# Side-chain swaps in a nanobody against an Aeromonas DUF4348 protein

The target was a DUF4348 domain-containing protein from Aeromonas, and the sequence used may represent a single domain of it. The site was made up largely of strands and loops, with both charged and nonpolar side chains.

Target sequence: MKIPQLFKLVILLFMSSQCIAESCPADSFDDFSRIFINEIEVQTRYTAKPVDIVFYQDLDGDIKEVNESRFFKLSDFPVVSSKGADGDREIKIDKDNLEAVIKGRDSGYQVSLSFSKKDKCWYLVKITDHSM

Starting nanobody (VHH, 118 residues): QVQLVESGGGLVQAGGSLRLSCAASGFTFSLDRMAWFRRAPGKEREFVAAISQNGVQTFYTDSVKGRFTISRDHAKNTVSLQMNSLRPEDTAVYYCATPGFGLDRYYWGQGTRVTVSA

Predicted complex (target, then binder):
Amino acid sequence: MKIPQLFKLVILLFMSSQCIAESCPADSFDDFSRIFINEIEVQTRYTAKPVDIVFYQDLDGDIKEVNESRFFKLSDFPVVSSKGADGDREIKIDKDNLEAVIKGRDSGYQVSLSFSKKDKCWYLVKITDHSM
Amino acid sequence: QVQLVESGGGLVQAGGSLRLSCAASGFTFSLDRMAWFRRAPGKEREFVAAISQNGVQTFYTDSVKGRFTISRDHAKNTVSLQMNSLRPEDTAVYYCATPGFGLDRYYWGQGTRVTVSA
């Protein structure tokens, strides 16, 4: 009697481990992009795996566009911030192109975030580093 | 693995000059922009100057414009900060830094101390 009851309890505990539906952080692009930039946990969940990375190099006297794909680890976040080591940054949201541009006041920092909607939620799909 | 080592700090009288140097290793120096930051006693670290990957563009905080000059030497993998007309308020630990690509974080040196006496 005791052994069968303990066995049933163990089975019930294993069967109840997976039953959570998650809502999106926001429906509108404008609201989502603001939350994303300011909340590390949203960045970790809603960055595509992989995310496309674009940057520019001066090779052989020519400016070259470099394209990579990257899987960010948890320790890589935050990947962007409204305030960095260079101080406060300006954020401009472009709803028509689904982009957010983050620009440092005096530092030459400039990064564009590109977003796409997947399965009802917004995701960061590309980071473009203009900070030559 | 990125390593940055600053040198050239010291004690100088107001109106004097110092040249800071930063030796970089563990990455291709030509692939990234470089910056100087400083931290005065009891204050947060603040931006001072930056130089683009190819050395053509330079950026300065307002308080150092016209007095400080950032430069880089690709052959030596170094970045320098020439500091002229020094003032007591320039007293700080100066850090060389480079941003991690796409990660909004900096790799930091250990810092070099600059003291400007009245």

Residues are numbered sequentially along each chain, not by an antibody scheme. In the starting model, the binder's CDR1 lay against target Gly108, Ser131 and Met132, and CDR2 against target Gln57 and Asp58. CDR3 reached from target Phe55 and Phe72 to Arg89, while framework aromatics covered the loop around target Ala85.

All structures were computed, and every effect on binding was judged from a structure prediction model's assessment of the interface, not measured. Each step applied one or more swaps to the template, meaning the best design up to that point.

## Step 1: F59I+D104P

Binder Phe59 in CDR2 rested on target Ser107 and Gly108, and Asp104 in CDR3 formed a salt bridge with target Arg89. With isoleucine and proline in their places, the variant ranked far lower. It could not be placed reliably on the target. Proline removes the charge and constrains the backbone, a plausible cause, although the two swaps were not separated.

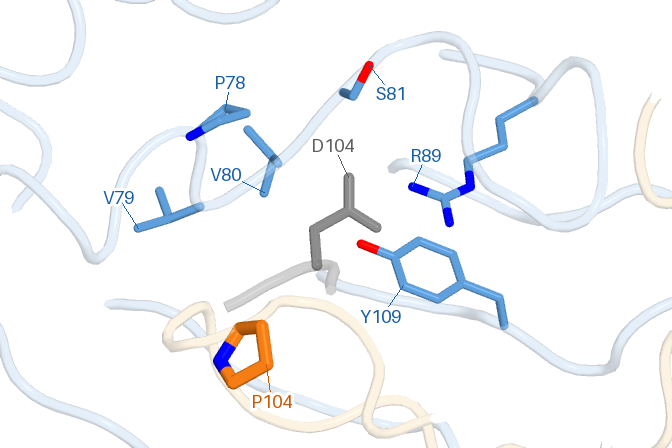
D104P laid onto the template's pose near target Val80, Ser81 and Arg89, with the old side chain gray, the new one orange and target residues blue. These views use one predicted model apiece and draw its polar contacts as dashes; some don't hold up in repeat predictions, and the text doesn't count them.

## Step 2: R105G

Arg105 in CDR3 touched target Asp76 and hydrogen-bonded to the backbone of target Ser75 and Asp76. Glycine here reduced predicted binding. The resulting pose was uncertain, so the cost could reflect added loop flexibility and need not have come from the lost contacts.

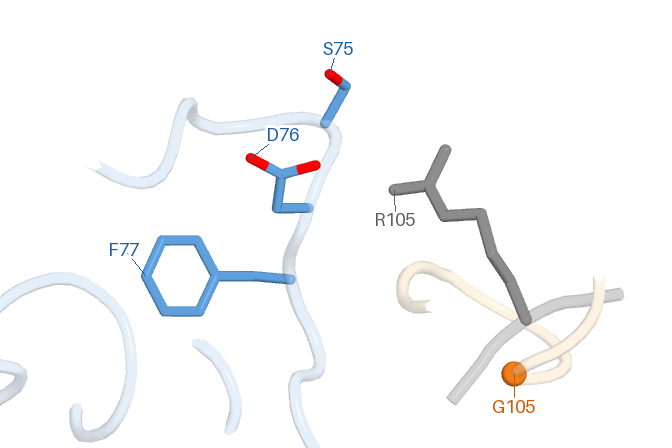
R105G beside target Ser75, Asp76 and Phe77.

## Step 3: D104G

This swap removed the CDR3 side chain that paired with target Arg89. Predicted affinity was far lower, and no dependable binding mode emerged. Because the swap was made alone, it implicated Asp104 directly, probably through its salt bridge and perhaps also through loop shape.

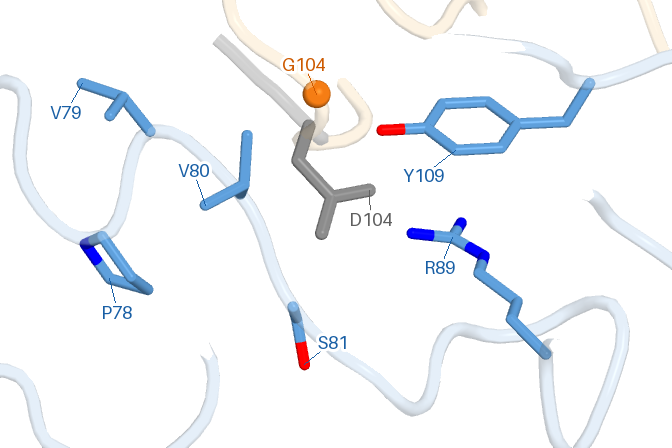
D104G with target Pro78 to Ser81, Arg89 and Tyr109.

## Step 4: R33Y

Tyrosine replaced Arg33 in CDR1, which hydrogen-bonded to the backbone of target Gly108 and lay against target Ser131 and Met132. The design ranked far below the template, and its position on the target was unresolved. A broad, rigid ring may fit poorly where a flexible arginine could bend around the target's loops.

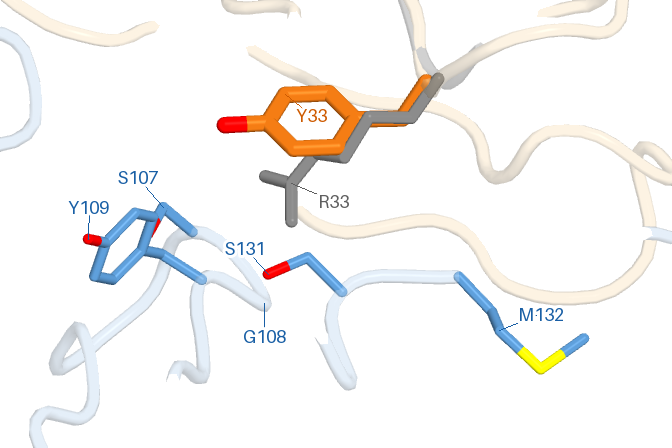
R33Y superposed on the template's pose, with target Gly108, Ser131 and Met132.

## Step 5: F101Q

Phe101 in CDR3, here changed to glutamine, contacted target Phe55 and made a hydrogen bond from its backbone to target Arg70. Predicted binding improved, and the variant became the template. Gln101 kept both interactions, so an aromatic ring was evidently unnecessary. The contacts did not explain the gain, though a slimmer side chain may have been easier to accommodate.

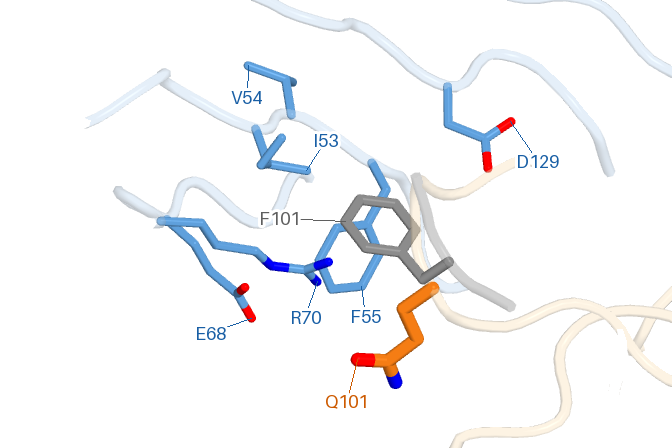
F101Q among target Ile53, Phe55 and Arg70.

## Step 6: N54R

Asn54 in CDR2 sat against target Asp58 and hydrogen-bonded to it. The arginine variant ranked lower and was set aside. Arg54 kept the contact and formed a salt bridge with target Asp58, which left the decline unexplained. In this template, the charge pair may not have repaid the cost of ordering and desolvating a long side chain.

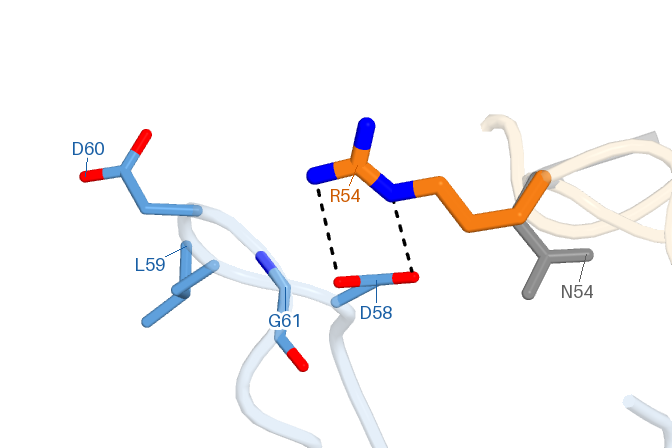
N54R next to target Asp58, Leu59, Asp60 and Gly61.

## Step 7: F29L+D32I+S52Y

In CDR1, Phe29 had no consistent target contact and Asp32 lay near the like charge of target Asp129. Ser52 in CDR2 touched target Met132. Swapping all three sharply reduced predicted binding and left no trustworthy pose. Crowding by the much larger tyrosine was one possible reason, but the CDR1 swaps could also have contributed.

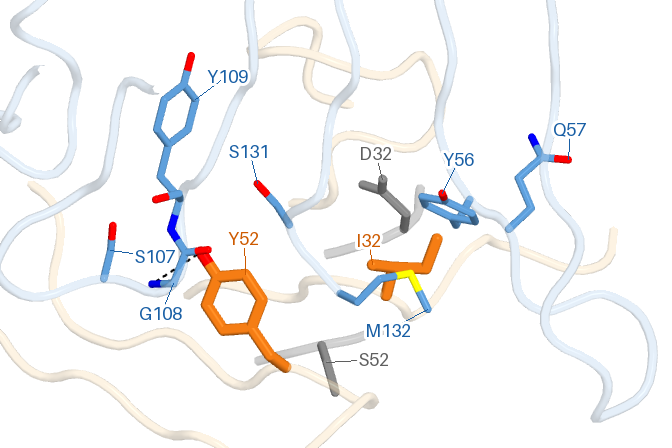
S52Y and D32I with target Tyr56, Gln57, Ser131 and Met132.

## Step 8: D104Y

Binder Asp104, the partner of target Arg89, was exchanged for tyrosine. The variant ranked far lower, and the model could not settle on a complex. Tyrosine can hydrogen-bond, but a bulky neutral phenol was probably a poor substitute for a compact carboxylate.

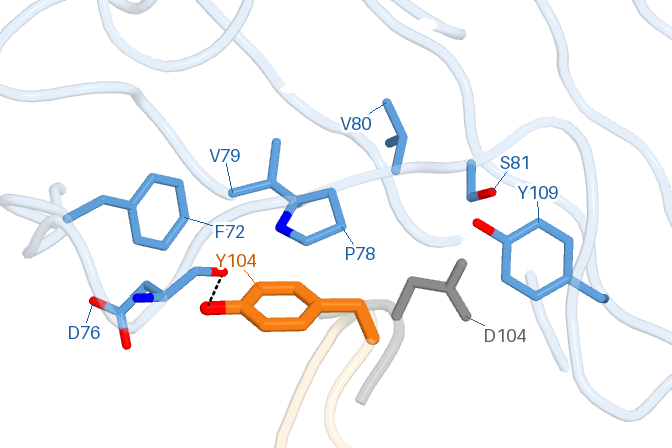
D104Y with target Phe72, Asp76, Pro78 to Ser81 and Tyr109.

## Step 9: N54R+Q101I

Arginine replaced Asn54, the CDR2 partner of target Asp58, and isoleucine replaced Gln101, which met target Phe55 and Arg70 from CDR3. Predicted affinity was much lower than the template's. N54R had been unfavorable alone in this background and may have accounted for part of the loss, but without a reliable pose the isoleucine's role was unclear.

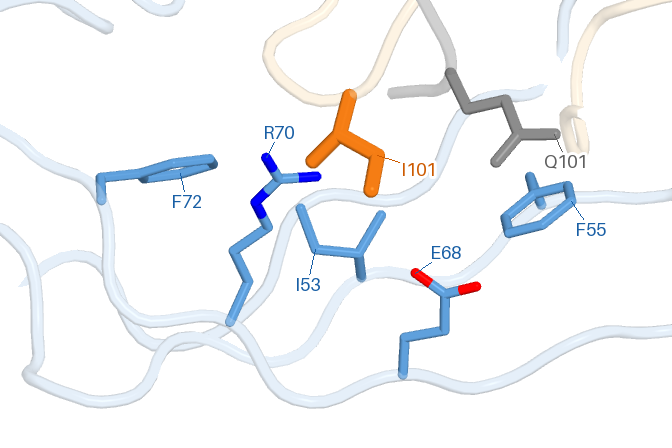
Q101I near target Ile53, Phe55, Arg70 and Phe72.

## Step 10: S52F+G102D+D104E

Ser52 in CDR2 contacted target Met132. In CDR3, Gly102 grazed target Ile53, Ile127 and Asp129, and Asp104 paired with target Arg89. The triple swap ranked far lower, with an ill-defined binding mode. Each change offered a possible cause: a large ring at 52, a new acid near target Asp129, or a carboxylate moved outward by one methylene at 104.

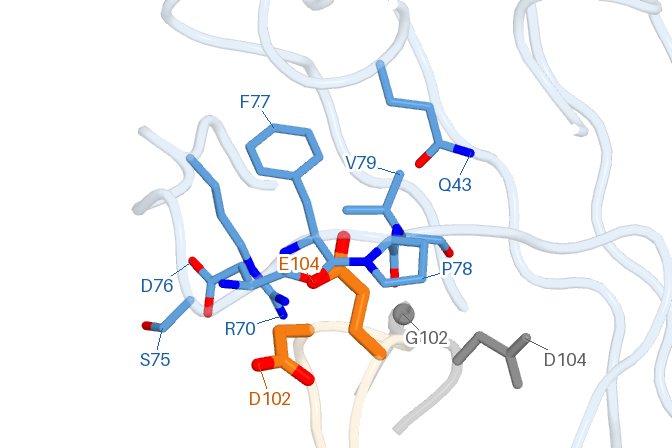
D104E and G102D overlaid on the template's pose, with target Arg70 and Ser75 to Val79.

## Step 11: F29D+G102Q+L103E

Phe29 in CDR1 made no lasting contact, Gly102 in CDR3 only brushed the target, and its neighbor Leu103 leaned on target Phe72. Predicted binding fell steeply with polar residues at these positions. No credible complex was obtained. Lost nonpolar contact at 103, crowding at 102 or a disturbed CDR1 fold could each have played a part.

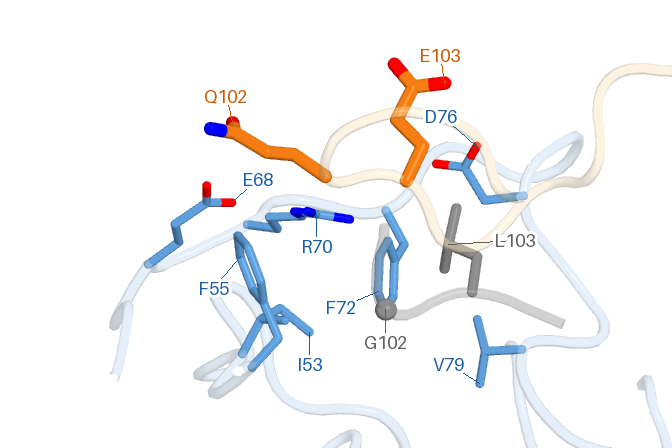
L103E and G102Q placed on the template's pose, with target Ile53, Phe72, Asp76 and Val79.

## Step 12: N54Y

Asn54 in CDR2, hydrogen-bonded to target Asp58, was changed to tyrosine. This design ranked lower, and its placement was doubtful. The ring may have been unable to reproduce the short amide's hydrogen bond, while offering no charge to complement the acidic surface.

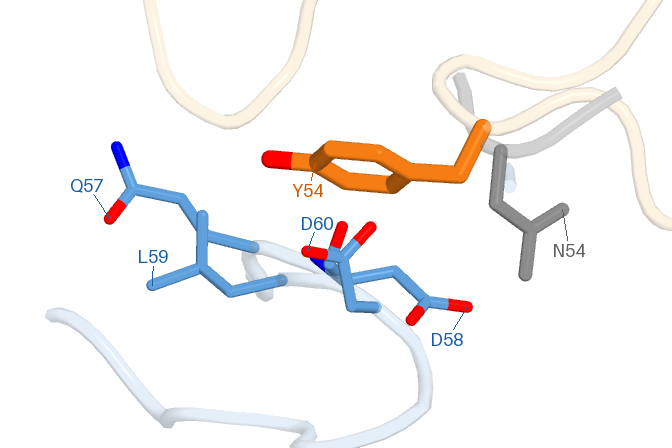
N54Y mapped onto the template's pose beside target Gln57 to Asp60.

## Step 13: D32Y+N54R+G100N

One swap fell in each CDR. Binder Asp32 lay near target Asp129, Asn54 bonded to target Asp58, and Gly100 had no regular target partner. Predicted affinity was far higher, and all three swaps joined F101Q in the template.

Arg54 formed a salt bridge with target Asp58 and also lay along target Asp60 and Gly61. Tyr32 made no persistent contact, and Asn100 only skimmed target Arg70. Elsewhere, binder Leu103 gained contact with target Asp76, while Ser52 lost contact with target Met132. Since N54R alone had ranked lower, the gain appeared to need at least one of its companions. Relief of charge repulsion at 32 and a less flexible CDR3 were both plausible, but neither was isolated.

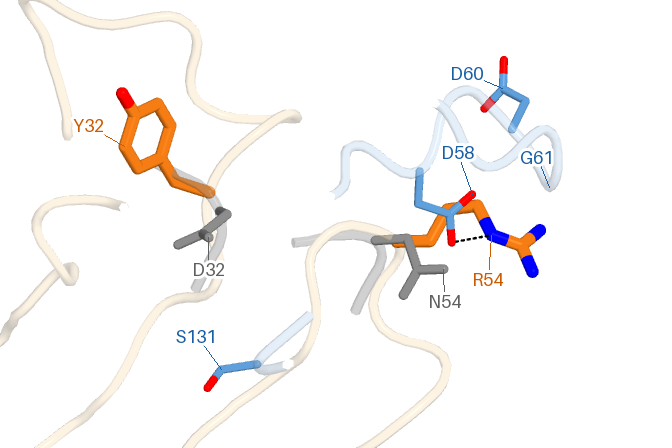
N54R and D32Y with target Asp58, Asp60, Gly61 and Ser131.

## Step 14: R33S

In the new template, Arg33 of CDR1 hydrogen-bonded to the backbone of target Ser107 and contacted target Gly108, Ser131 and Met132. Serine left predicted binding essentially unchanged, and the template kept arginine. Ser33 retained only a glancing contact with target Met132. The arginine's contacts thus seemed dispensable here, suggesting that tyrosine's bulk had been the problem in step 4.

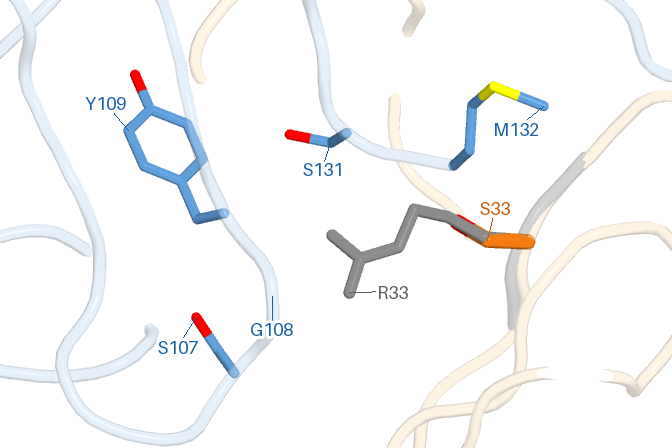
R33S facing target Ser107, Gly108, Ser131 and Met132.

## Step 15: N100R+Q101I

Both swaps were in CDR3, where Asn100 lightly touched target Arg70, and Gln101 contacted target Phe55 and bonded through its backbone to Arg70. The variant ranked higher and was carried forward as the template.

Ile101 preserved both interactions, whereas Arg100 found no stable partner. Binder Arg105 gained contact with target Asp76, and Leu103 lost one with target Val79. Isoleucine may suit the nonpolar face of target Phe55, and arginine may complement the site's acidic residues from a distance, but the credit could not be divided. Arg54 and Ile101 had ranked far lower together in step 9, so their effect apparently depended on positions 32 or 100.

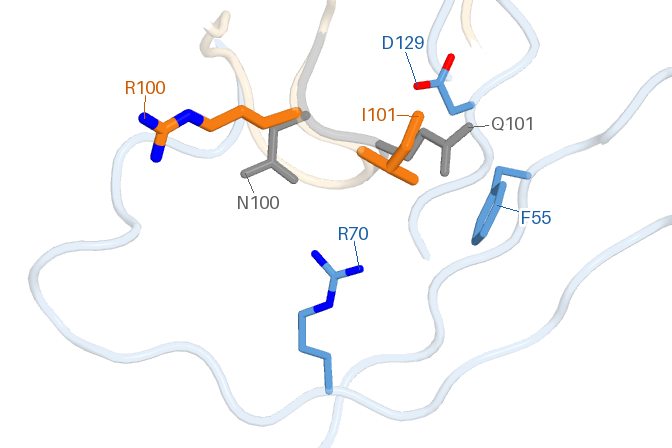
Q101I and N100R with target Phe55, Arg70 and Asp129.

## Step 16: L103K

Lysine replaced Leu103 in CDR3, which rested against target Phe72 and Asp76. Predicted affinity was lower. Lys103 formed a salt bridge with target Asp76 but no longer met Phe72. Binder Asp104 gained a backbone-to-backbone hydrogen bond with target Pro78, while Arg105 lost its hydrogen bond and packing with target Asp76. The new charge pair probably did not make up for the nonpolar contact it replaced.

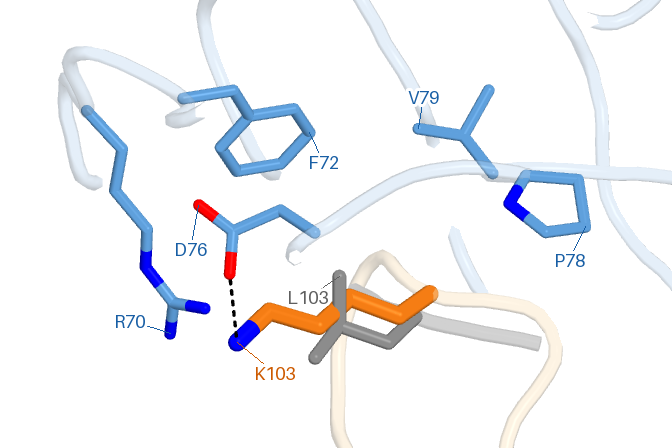
L103K near target Phe72, Asp76 and Pro78.

## Step 17: D104L

In this template, Asp104 of CDR3 lay against target Val79 and Val80, hydrogen-bonded to the backbone and side chain of target Ser81, and paired with target Arg89. Leucine greatly reduced predicted binding, and the complex could not be modelled with confidence. Leucine branches much as aspartate does but cannot make these polar bonds, which pointed to the carboxylate as the important feature.

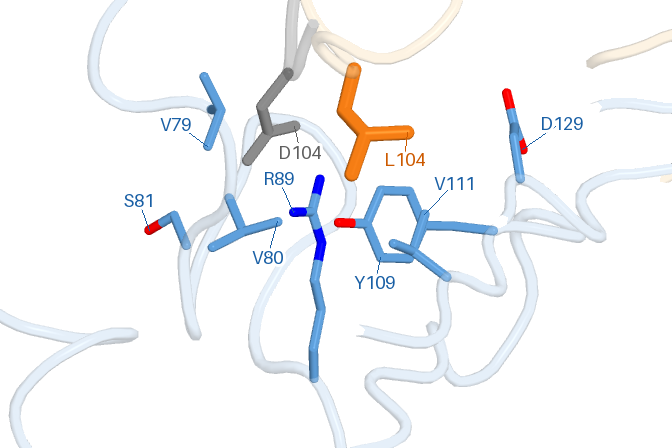
D104L with target Val79, Val80, Ser81 and Arg89.

## Step 18: R105N

Arg105 in CDR3 touched target Asp76 and hydrogen-bonded to the target backbone from Ser75 to Pro78. The asparagine variant ranked about level with the template and was not adopted. Asn105 had no sustained target contact, so the arginine's bonds appeared to add little net benefit. The loss with glycine in step 2 more likely reflected loop flexibility, although the templates differed.

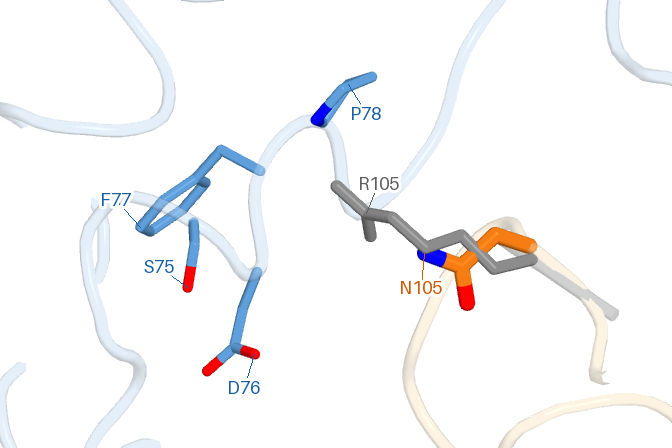
R105N alongside target Ser75, Asp76, Phe77 and Pro78.

## Final design: D32Y+N54R+G100R+F101I

The best design was the template from step 15. It ranked far higher than the start, and its interface was predicted with confidence.

Final sequence: QVQLVESGGGLVQAGGSLRLSCAASGFTFSLYRMAWFRRAPGKEREFVAAISQRGVQTFYTDSVKGRFTISRDHAKNTVSLQMNSLRPEDTAVYYCATPRIGLDRYYWGQGTRVTVSA

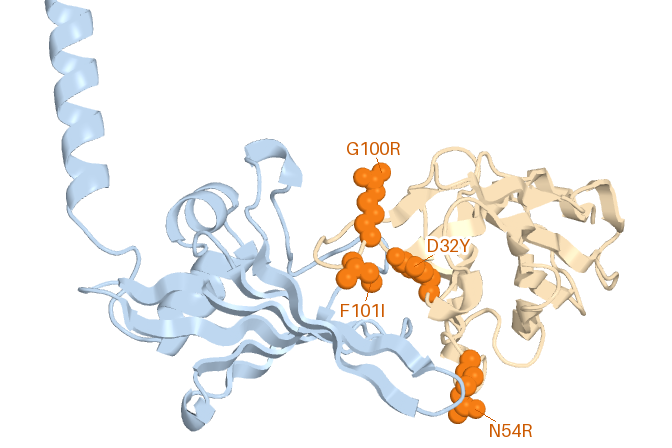
The whole final complex, with the target pale blue, the binder pale orange and side chains that differ from the start as orange spheres.

## What the predictions favored

The clearest preference was for aspartate at binder position 104, facing target Ser81 and Arg89. Every variant without it ranked far lower, including single swaps to glycine, tyrosine and leucine. Nearby, the predictions favored a nonpolar leucine at 103 against target Phe72, and a nonaromatic side chain at 101 against target Phe55, with its backbone bonded to target Arg70.

Arginine at 54, against target Asp58 and Asp60, was favored only alongside replacement of binder Asp32 and Gly100. Binder Phe37, Tyr106 and Trp108 covered target Ala85, and Phe47 and Phe59 covered the loop around target Ser107, though none of these aromatics was tested alone. Positions 33 and 105 accepted smaller polar residues despite their arginines' extensive contacts.

The predictions disfavored tyrosine at 33 or 54, glycine at 105 and lysine at 103. Aromatics at 52 and residues larger than glycine at 102 appeared only in combinations that ranked far lower, so they remained suspect but unproven. An added salt bridge did not by itself raise predicted affinity at either 54 or 103.